# Mutating a minibinder against Pseudovibrio HlyU

Target, the transcriptional activator HlyU from Pseudovibrio (possibly a single domain of it): MGFFSRLFGGNKDENSAPAAKAEEFEGYLIYSEPSRRGGQWQTAGRITKQFGEETKEHVFIRADTHASEDEAKEFSSRKAKQIIKEMGDGMFT

Starting minibinder, 71 residues: SLPSYKEIQDFVWALRKMSRREAFASFRKMLAKHGPGVREQLKKMLNAIEPDDAGFRRVRKLLKEFLKILQ

A model of the two together, with the target as the first chain:
């Protein structure tokens, strides 16, 4: 299993591939990065995919806010998965 | 110099609550501070904004007007 598995394979995070950094979904990497808006957290994040030597990035931000950062991260992940399913690589154009 | 990512996101967030007059004044301040290079950051934000409520749908329309001015 190599270095990558030892570094992350010992944890129980779903998709153990750099779970501390990104979530893998359908060949895309999801970074759930809510923005703090006063006492709440705005749903926001980035989706990336590698195309040869280039990594492309799609940023998304939404109007909804949540009481906790963890809740906002959950909504950000759900939104990112919806974007991937609806647009695929078309999100990068 | 270009606005930071945080600065441009904060600008976009603030537009949701501004009148049209305030929004254009805020845009002019952004342009005066950073110059016409801000065009690329506004395009990035237009592409990033989900039209998930009336406020963000309105902000997207404002950004399109700003971008037209910068053409």
């Amino acid at each position: 299993m190599g270095f990558f598995s030892r570094l992350f394979g010992g944890n129980k995070d779903e998709n153990s591939a750099p779970a501390a950094k990104a979530e893998e979904f359908e060949g895309y990497l999801i970074y759930s990065e809510p923005s703090r808006r006063g006492g709440q957290w705005q749903t926001a994040g980035r989706i990336t995919k590698q195309f040869g030597e280039e990594t492309k990035e799609h940023v998304f931000i939404r109007a909804d806010t949540h009481a906790s950062e963890d809740e906002a991260k959950e909504f950000s992940s759900r939104k990112a998965k919806q974007i991937i399913k609806e647009m695929g690589d078309g999100m990068f154009t | 110099s270009l606005p930071s990512y945080k600065e441009i996101q904060d600008f976009v967030w603030a537009l949701r609550k501004m009148s049209r007059r305030e929004a254009f004044a805020s845009f002019r301040k952004m342009l005066a501070k950073h110059g016409p290079g801000v065009r690329e950051q506004l395009k990035k934000m237009l592409n990033a904004i989900e039209p998930d409520d009336a406020g963000f749908r309105r902000v997207r329309k404002l950004l399109k007007e700003f971008l037209k001015i910068l053409q």

The site centered on a target strand that includes V59, F60 and I61, and on the loop from R62 to T65 that follows it. Target R37 and Q42 lay on neighboring strands, and K79 on a helix. The binder met this surface with helix 1, the end of helix 3 and the next loop. All structures and binding effects here were computed, so however plausible, they remain predictions.

Each variant was made from, and compared with, the best design so far, called the parent.

## 1. I49→K

Binder I49, in the loop after helix 3, packed against target I61. Relative to the parent, I49→K seemed to strongly disfavor the predicted complex. The variant could not be placed reliably on the target, probably because a charged side chain had replaced a hydrophobic partner of I61. The parent was kept.

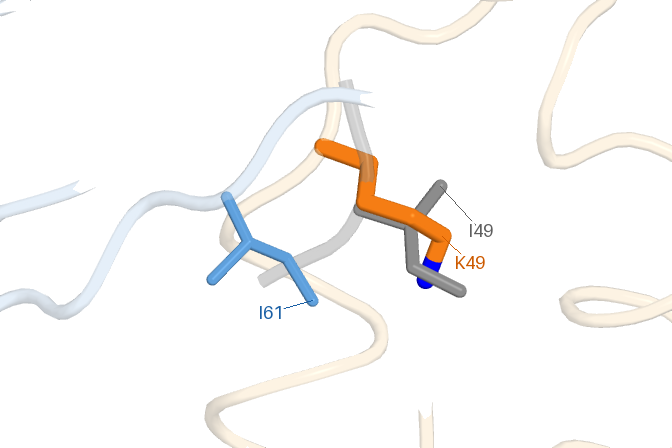
I49→K beside target I61, with the old side chain in gray, the new one in orange and target residues in blue. Throughout, dashed lines are the polar contacts of just the one model drawn; the text goes by what most predictions agree on, which may be fewer bonds.

## 2. R16→E/D52→E

Binder R16, in helix 1, only grazed target A63. Loop residue D52 packed on target R62 and A63, formed a salt bridge with R62 and hydrogen-bonded to the A63 backbone. Upon R16→E/D52→E, the complex was predicted to form less readily, and the pair was dropped.

Neither glutamate held a steady contact. The binder shifted, and its E50 lost a backbone hydrogen bond to target I61. The longer acid at 52 may have fitted poorly, but the charge reversal at 16 could also have been responsible.

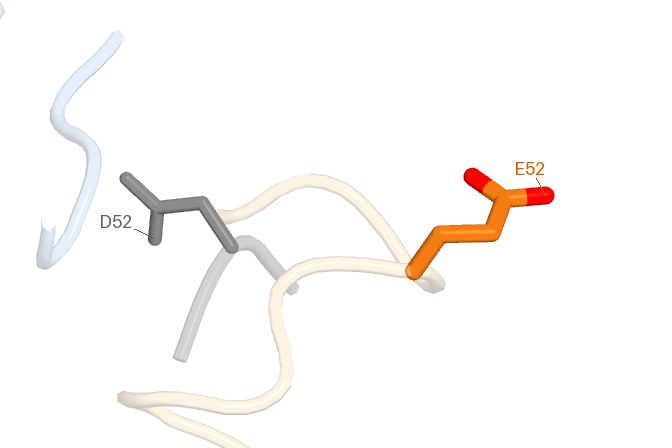
D52→E with the old binder laid onto the new pose and no target residue close enough to be drawn.

## 3. D10→Q/E50→V

Binder D10, in helix 1, formed a salt bridge with target R37. Loop residue E50 formed another with target K79, packed on R62 and K79, and shared a backbone hydrogen bond with I61. In the model, D10→Q/E50→V likely favored complex formation, and this variant became the parent.

Q10 hydrogen-bonded to R37, while V50 kept the backbone bond and added packing on target F60. Binder D53 took over the bond to the target A63 backbone from D52. The added nonpolar contact may have offset the lost salt bridges, though neither mutation could be credited alone.

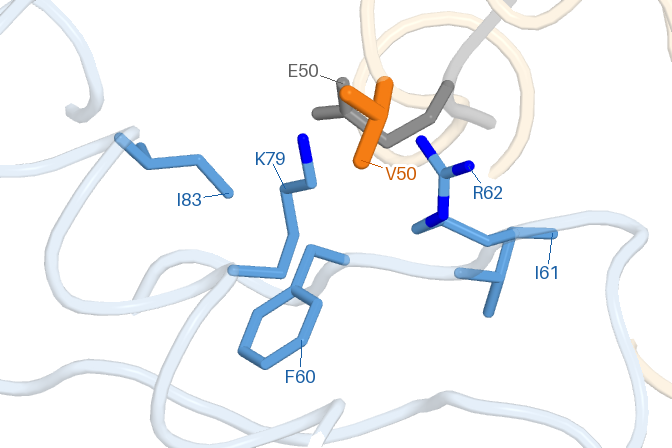
E50→V among target F60, I61, R62, K79 and I83.

## 4. V50→E

Binder V50 packed on target F60, R62 and K79 and bonded to I61 through its backbone. The predicted effect of restoring glutamate was highly detrimental, so the parent stayed.

E50 regained the K79 salt bridge, but the pose moved. Binder Y5 now touched target E33 and G45, Q10 lost target R37, and W13 lost target A63 and T65. The cost seemed to lie in this displacement of helix 1 more than in the glutamate's own contacts.

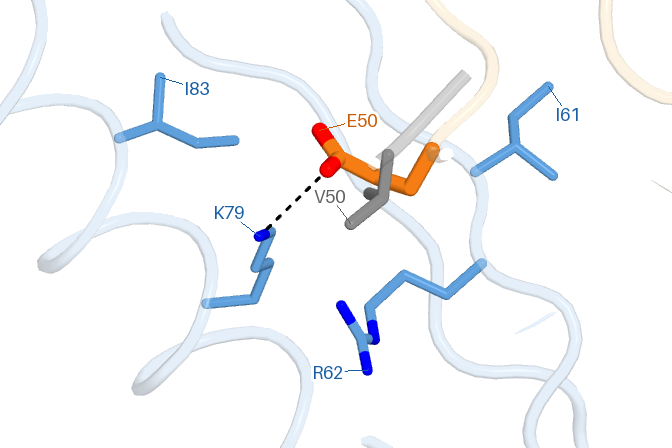
V50→E near target I61, R62, K79 and I83, with the old binder laid onto the new pose.

## 5. V50→L/F56→L

Binder V50 rested on target F60, R62 and K79, and F56, in the same loop, covered target I61, R62 and A63. The computed verdict on the two leucines was strongly destabilizing for binding, and they were not retained.

L50 reached target I83 but lost F60 and the backbone bond to I61, and L56 no longer packed on I61. Helix 1 also lost contacts with target R37 and T65. Either leucine may have loosened the hold around I61.

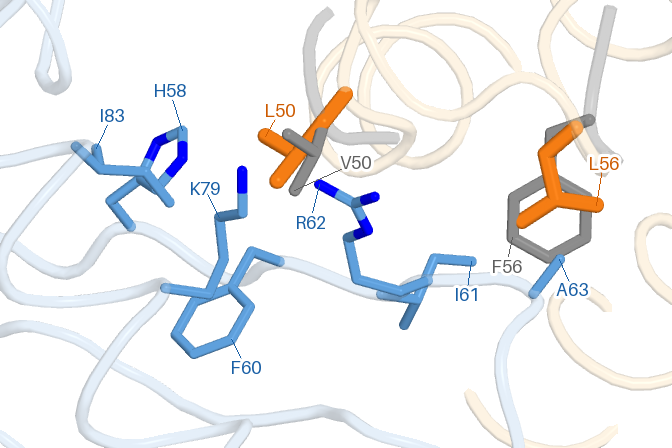
V50→L/F56→L with target H58, F60, I61, R62, A63, K79 and I83.

## 6. Y5→M

Binder Y5, early in helix 1, packed on target V59. When Y5→M was modeled, the complex was stabilized, and the variant became the parent.

M5 made no steady target contact, so the contacts did not explain the gain. Possibly the bulky ring had hindered the seating of helix 1.

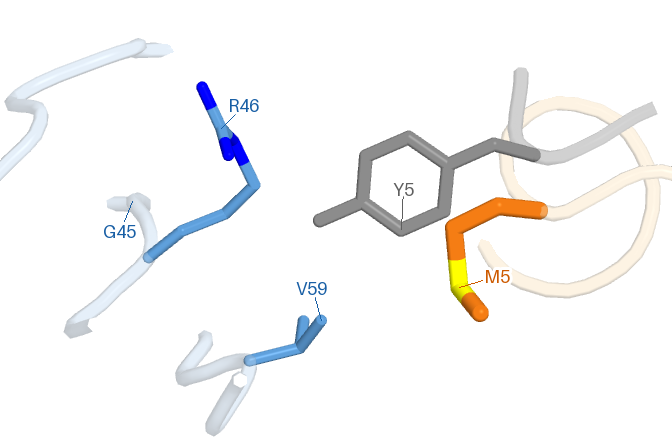
Y5→M near target G45, R46 and V59.

## 7. V50→G/G55→F

In this parent, binder V50 packed on target R62 and kept its backbone bond to I61, while loop residue G55 brushed target A63. Relative to the parent, V50→G/G55→F seemed to heavily disfavor the modeled complex and was discarded.

F55 packed on A63, but G50 lost the backbone bond and scarcely reached R62. The pose shifted, pulling binder Q10 off target R37 and W13 off target A63 and T65. Glycine allows unusual backbone angles, so adding one and removing another may each have reshaped the loop.

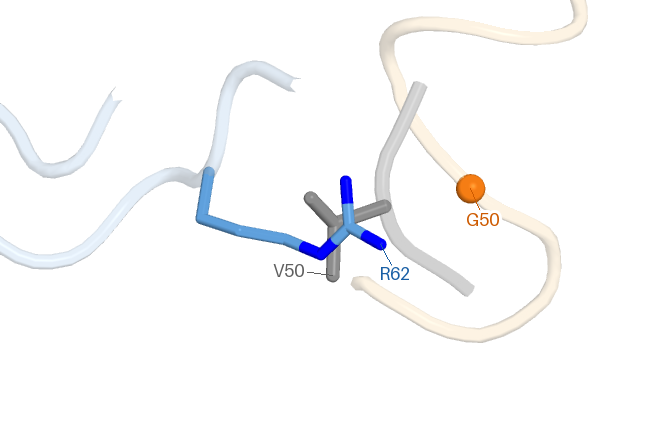
V50→G beside target R62, with the old binder laid onto the new pose.

## 8. Q9→N

Binder Q9, in helix 1, lightly touched target S35, R37, V59 and I61. Upon Q9→N, the complex was predicted to form much less readily, leaving the parent in place.

N9 gained a hydrogen bond to R37, and binder M45 gained packing on I61, so the contacts offered no clear explanation. Asparagine is shorter than glutamine and less suited to helices, which may have mattered.

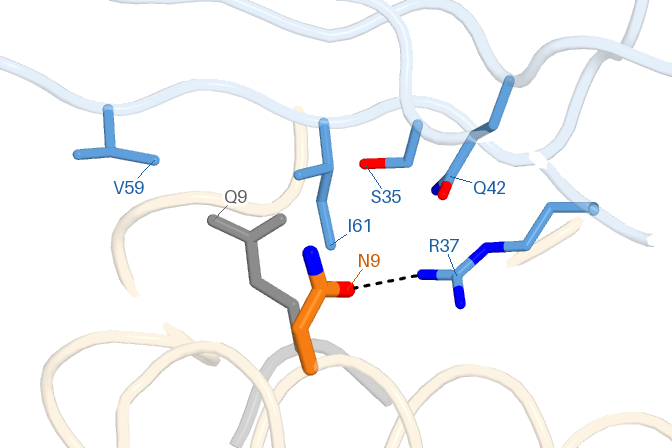
Q9→N among target S35, R37, Q42, V59 and I61.

## 9. D53→R

Binder loop residue D53 packed on target R62 and hydrogen-bonded to the A63 backbone, though it lay near the like charge of target D64. By the prediction, D53→R likely disfavored complex formation by a wide margin, and it was not kept.

R53 found no steady contact. Any attraction to D64 was presumably outweighed by repulsion from R62 and the lost hydrogen bond.

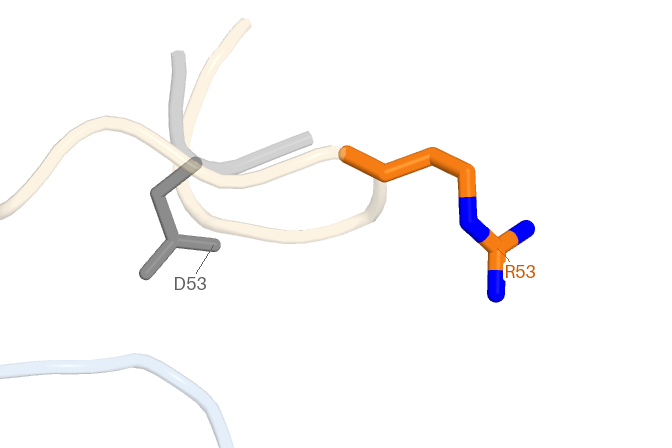
D53→R with the old binder laid onto the new pose and no target residue near enough to be drawn.

## 10. V12→I/G55→N

Binder V12, in helix 1, grazed target I61, and G55 grazed target A63. The computed effect of V12→I/G55→N on binding was very detrimental, so the parent remained.

I12 still only grazed I61, N55 packed on A63, and binder D52 regained its salt bridge with target R62. These contacts did not account for the loss. Both unfavorable variants at 55 had removed its glycine, hinting that the loop needed it, but each carried a second mutation.

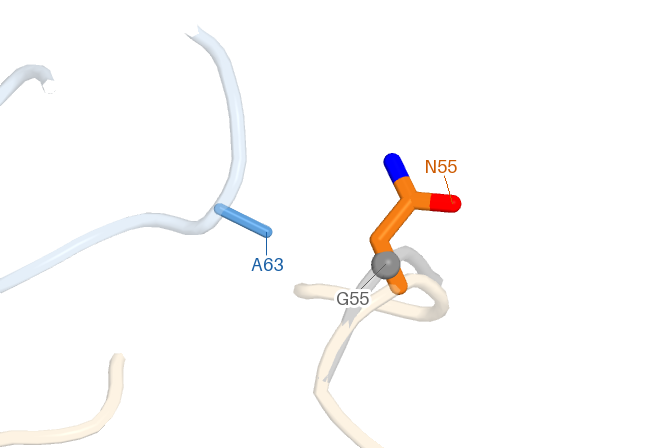
G55→N beside target A63.

## 11. D53→Q

Binder D53 lay against target R62, bonded to the A63 backbone and sat near D64. This neutral replacement was predicted to be destabilizing for binding and was set aside.

Q53 kept both the packing and the hydrogen bond, and removed the like-charge pairing with D64. Since glutamine cost something and arginine cost more, a negative charge near R62 was probably useful here.

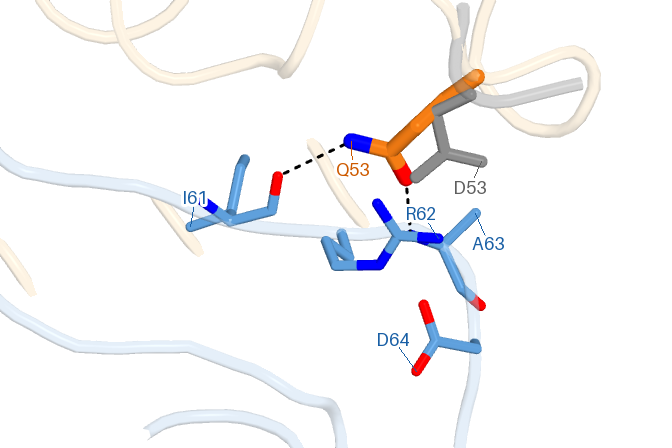
D53→Q with target I61, R62, A63 and D64.

## 12. W13→A

Binder W13, in helix 1, packed on target R37, Q42, A63 and T65. When W13→A was modeled, the complex was severely destabilized, and tryptophan was retained.

No dependable binding pose emerged. The broad indole ring had bridged the target's strands and loop, and a methyl group presumably could not anchor helix 1 in its place.

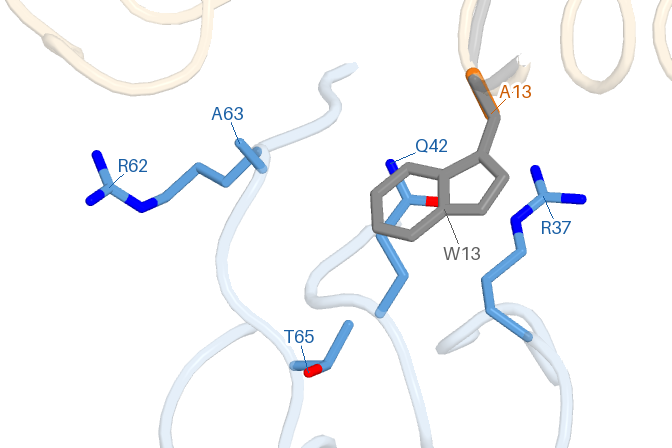
W13→A near target R37, Q42, R62, A63 and T65, with the variant laid onto the earlier design's pose.

## 13. A48→G

Binder A48, at the end of helix 3, packed on target V59 and formed a backbone hydrogen bond with I61. Relative to the parent, A48→G seemed to strongly disfavor the computed complex and was not carried forward.

G48 kept the bond but lost the packing. Binder Q9, V12 and M45 settled closer to the target strand, while D53 lost target R62 and A63. The methyl group had probably both filled a small space and steadied the end of the helix.

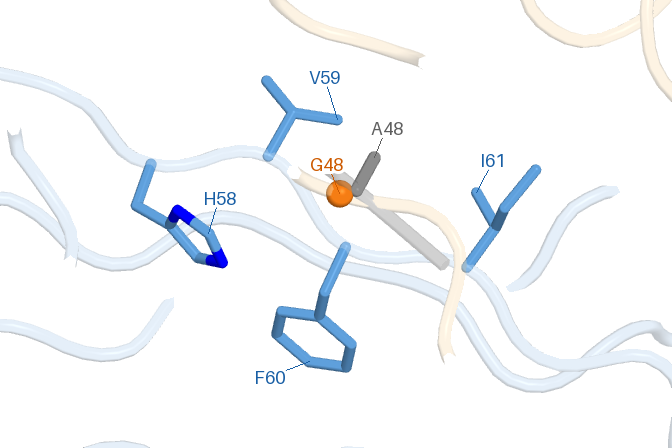
A48→G along target H58, V59, F60 and I61.

## 14. V50→E

Binder V50 packed on target R62 and bonded to the I61 backbone, now in a parent carrying M5. Upon V50→E, the complex was predicted to form more readily, and this variant became the parent.

E50 formed salt bridges with both target R62 and K79, although it lay near target E86 and no longer held the backbone bond. Binder A48 added packing on target F60.

The same mutation had been unfavorable in variant 4, which differed only in having Y5. There the pose had shifted, with the tyrosine on target E33 and G45. Methionine may have let the glutamate engage the basic pair without displacing helix 1.

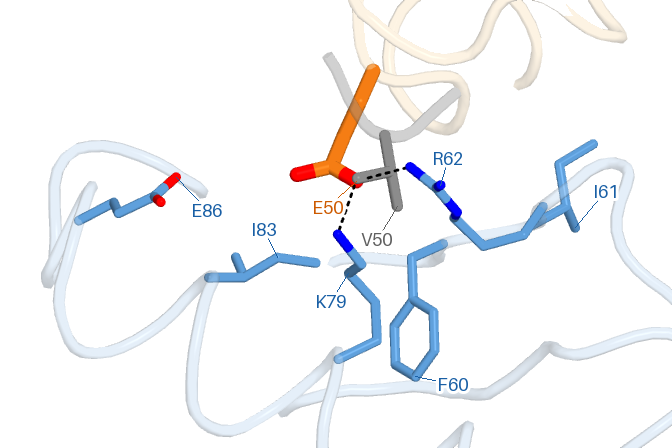
V50→E among target F60, I61, R62, K79, I83 and E86.

## 15. Q9→V/N47→D

Binder Q9 now packed on target I61, and N47, in helix 3, skimmed target H58 and M91. In the model, Q9→V/N47→D likely disfavored complex formation, and the parent was kept.

V9 only brushed target R37, Q42 and I61, and D47 only brushed H58. Like asparagine, valine is shorter than glutamine and may have filled position 9 less well, but the new charge at 47 could have contributed.

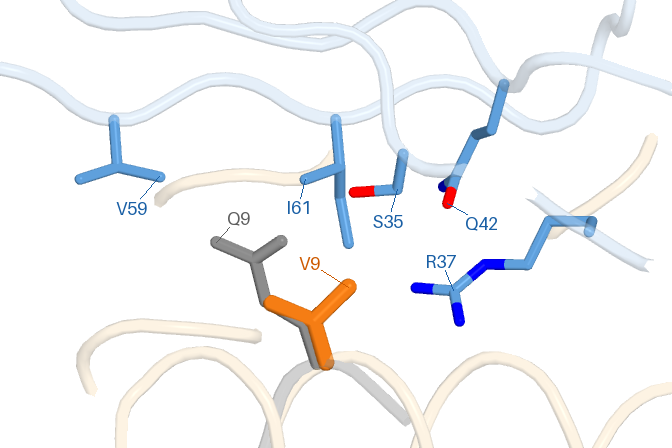
Q9→V among target S35, R37, Q42, V59 and I61.

## 16. A48→R/D53→Q

Binder A48 packed on target V59 and F60 and bonded to the I61 backbone. D53 now formed a salt bridge with target R62 alongside its bond to the A63 backbone. The predicted effect of A48→R/D53→Q was highly detrimental, and the pair was dropped.

The variant had no well-defined position on the target. D53→Q alone had been milder in an earlier parent, suggesting that arginine was too large for the close fit at 48, although this pair did not isolate it.

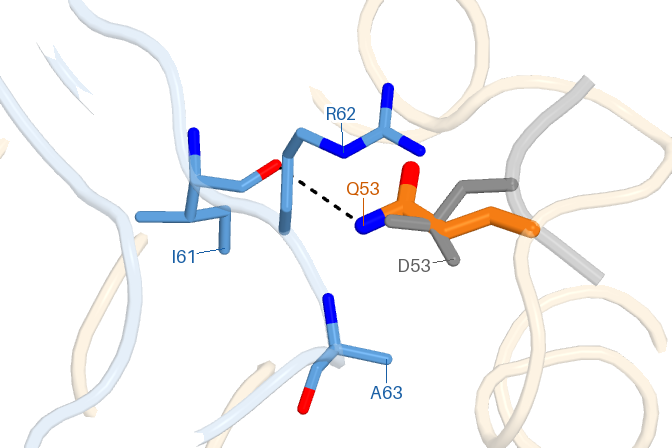
D53→Q near target I61, R62 and A63.

## 17. M45→W/E50→I

Binder M45, in helix 3, made glancing contact with target V59 and I61, while E50 paired with target R62 and K79. The computed verdict on M45→W/E50→I was strongly destabilizing for binding, so the parent stood.

No reliable pose was found. Isoleucine gave up the salt bridges and tryptophan may have crowded the target strand, but their effects could not be separated.

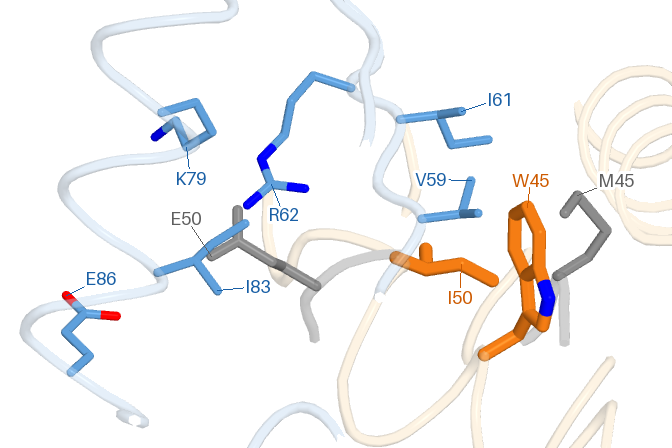
M45→W/E50→I with target V59, I61, R62, K79, I83 and E86.

## The final design

The best design overall was variant 14: SLPSMKEIQQFVWALRKMSRREAFASFRKMLAKHGPGVREQLKKMLNAIEPDDAGFRRVRKLLKEFLKILQ

It differed from the start only by Y5→M/D10→Q, since position 50 had returned to glutamate. It was predicted to bind far better than the starting design, with a confidently modeled interface.

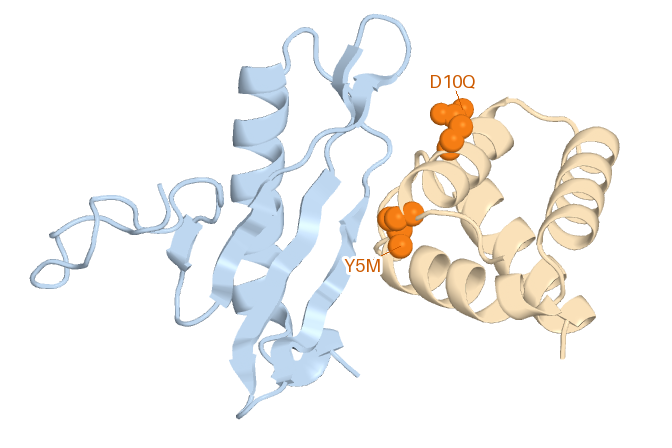
The final complex, with the target in pale blue, the binder in pale orange and the side chains that differ from the start as orange spheres.

## What the target wants from a binder

The predictions favored close nonpolar packing along target V59, F60 and I61. On the binder, that meant a small alanine at 48, bonded to I61 through its backbone, and a hydrophobic isoleucine at 49. F56 also covered I61, though it was never mutated alone.

In helix 1, they favored the large ring of W13 across target R37, Q42, A63 and T65, glutamine at 9, and methionine over tyrosine at 5. Q10 hydrogen-bonded to target R37 in the best design, but was not shown to help by itself.

Around target R62 and K79, they favored acidic binder residues: aspartate at 53 and, with M5 present, glutamate at 50. Binder K44 added a salt bridge to target E57 that went untested.

The models argued against a positive charge at binder position 49 or 53, shorter side chains at 9 or 13, and glycine at 48. Less certainly, they argued against bulk at 45 or 48 and against replacing G55. A new contact was often not enough for a predicted gain, particularly when helix 1 lost its hold on the target.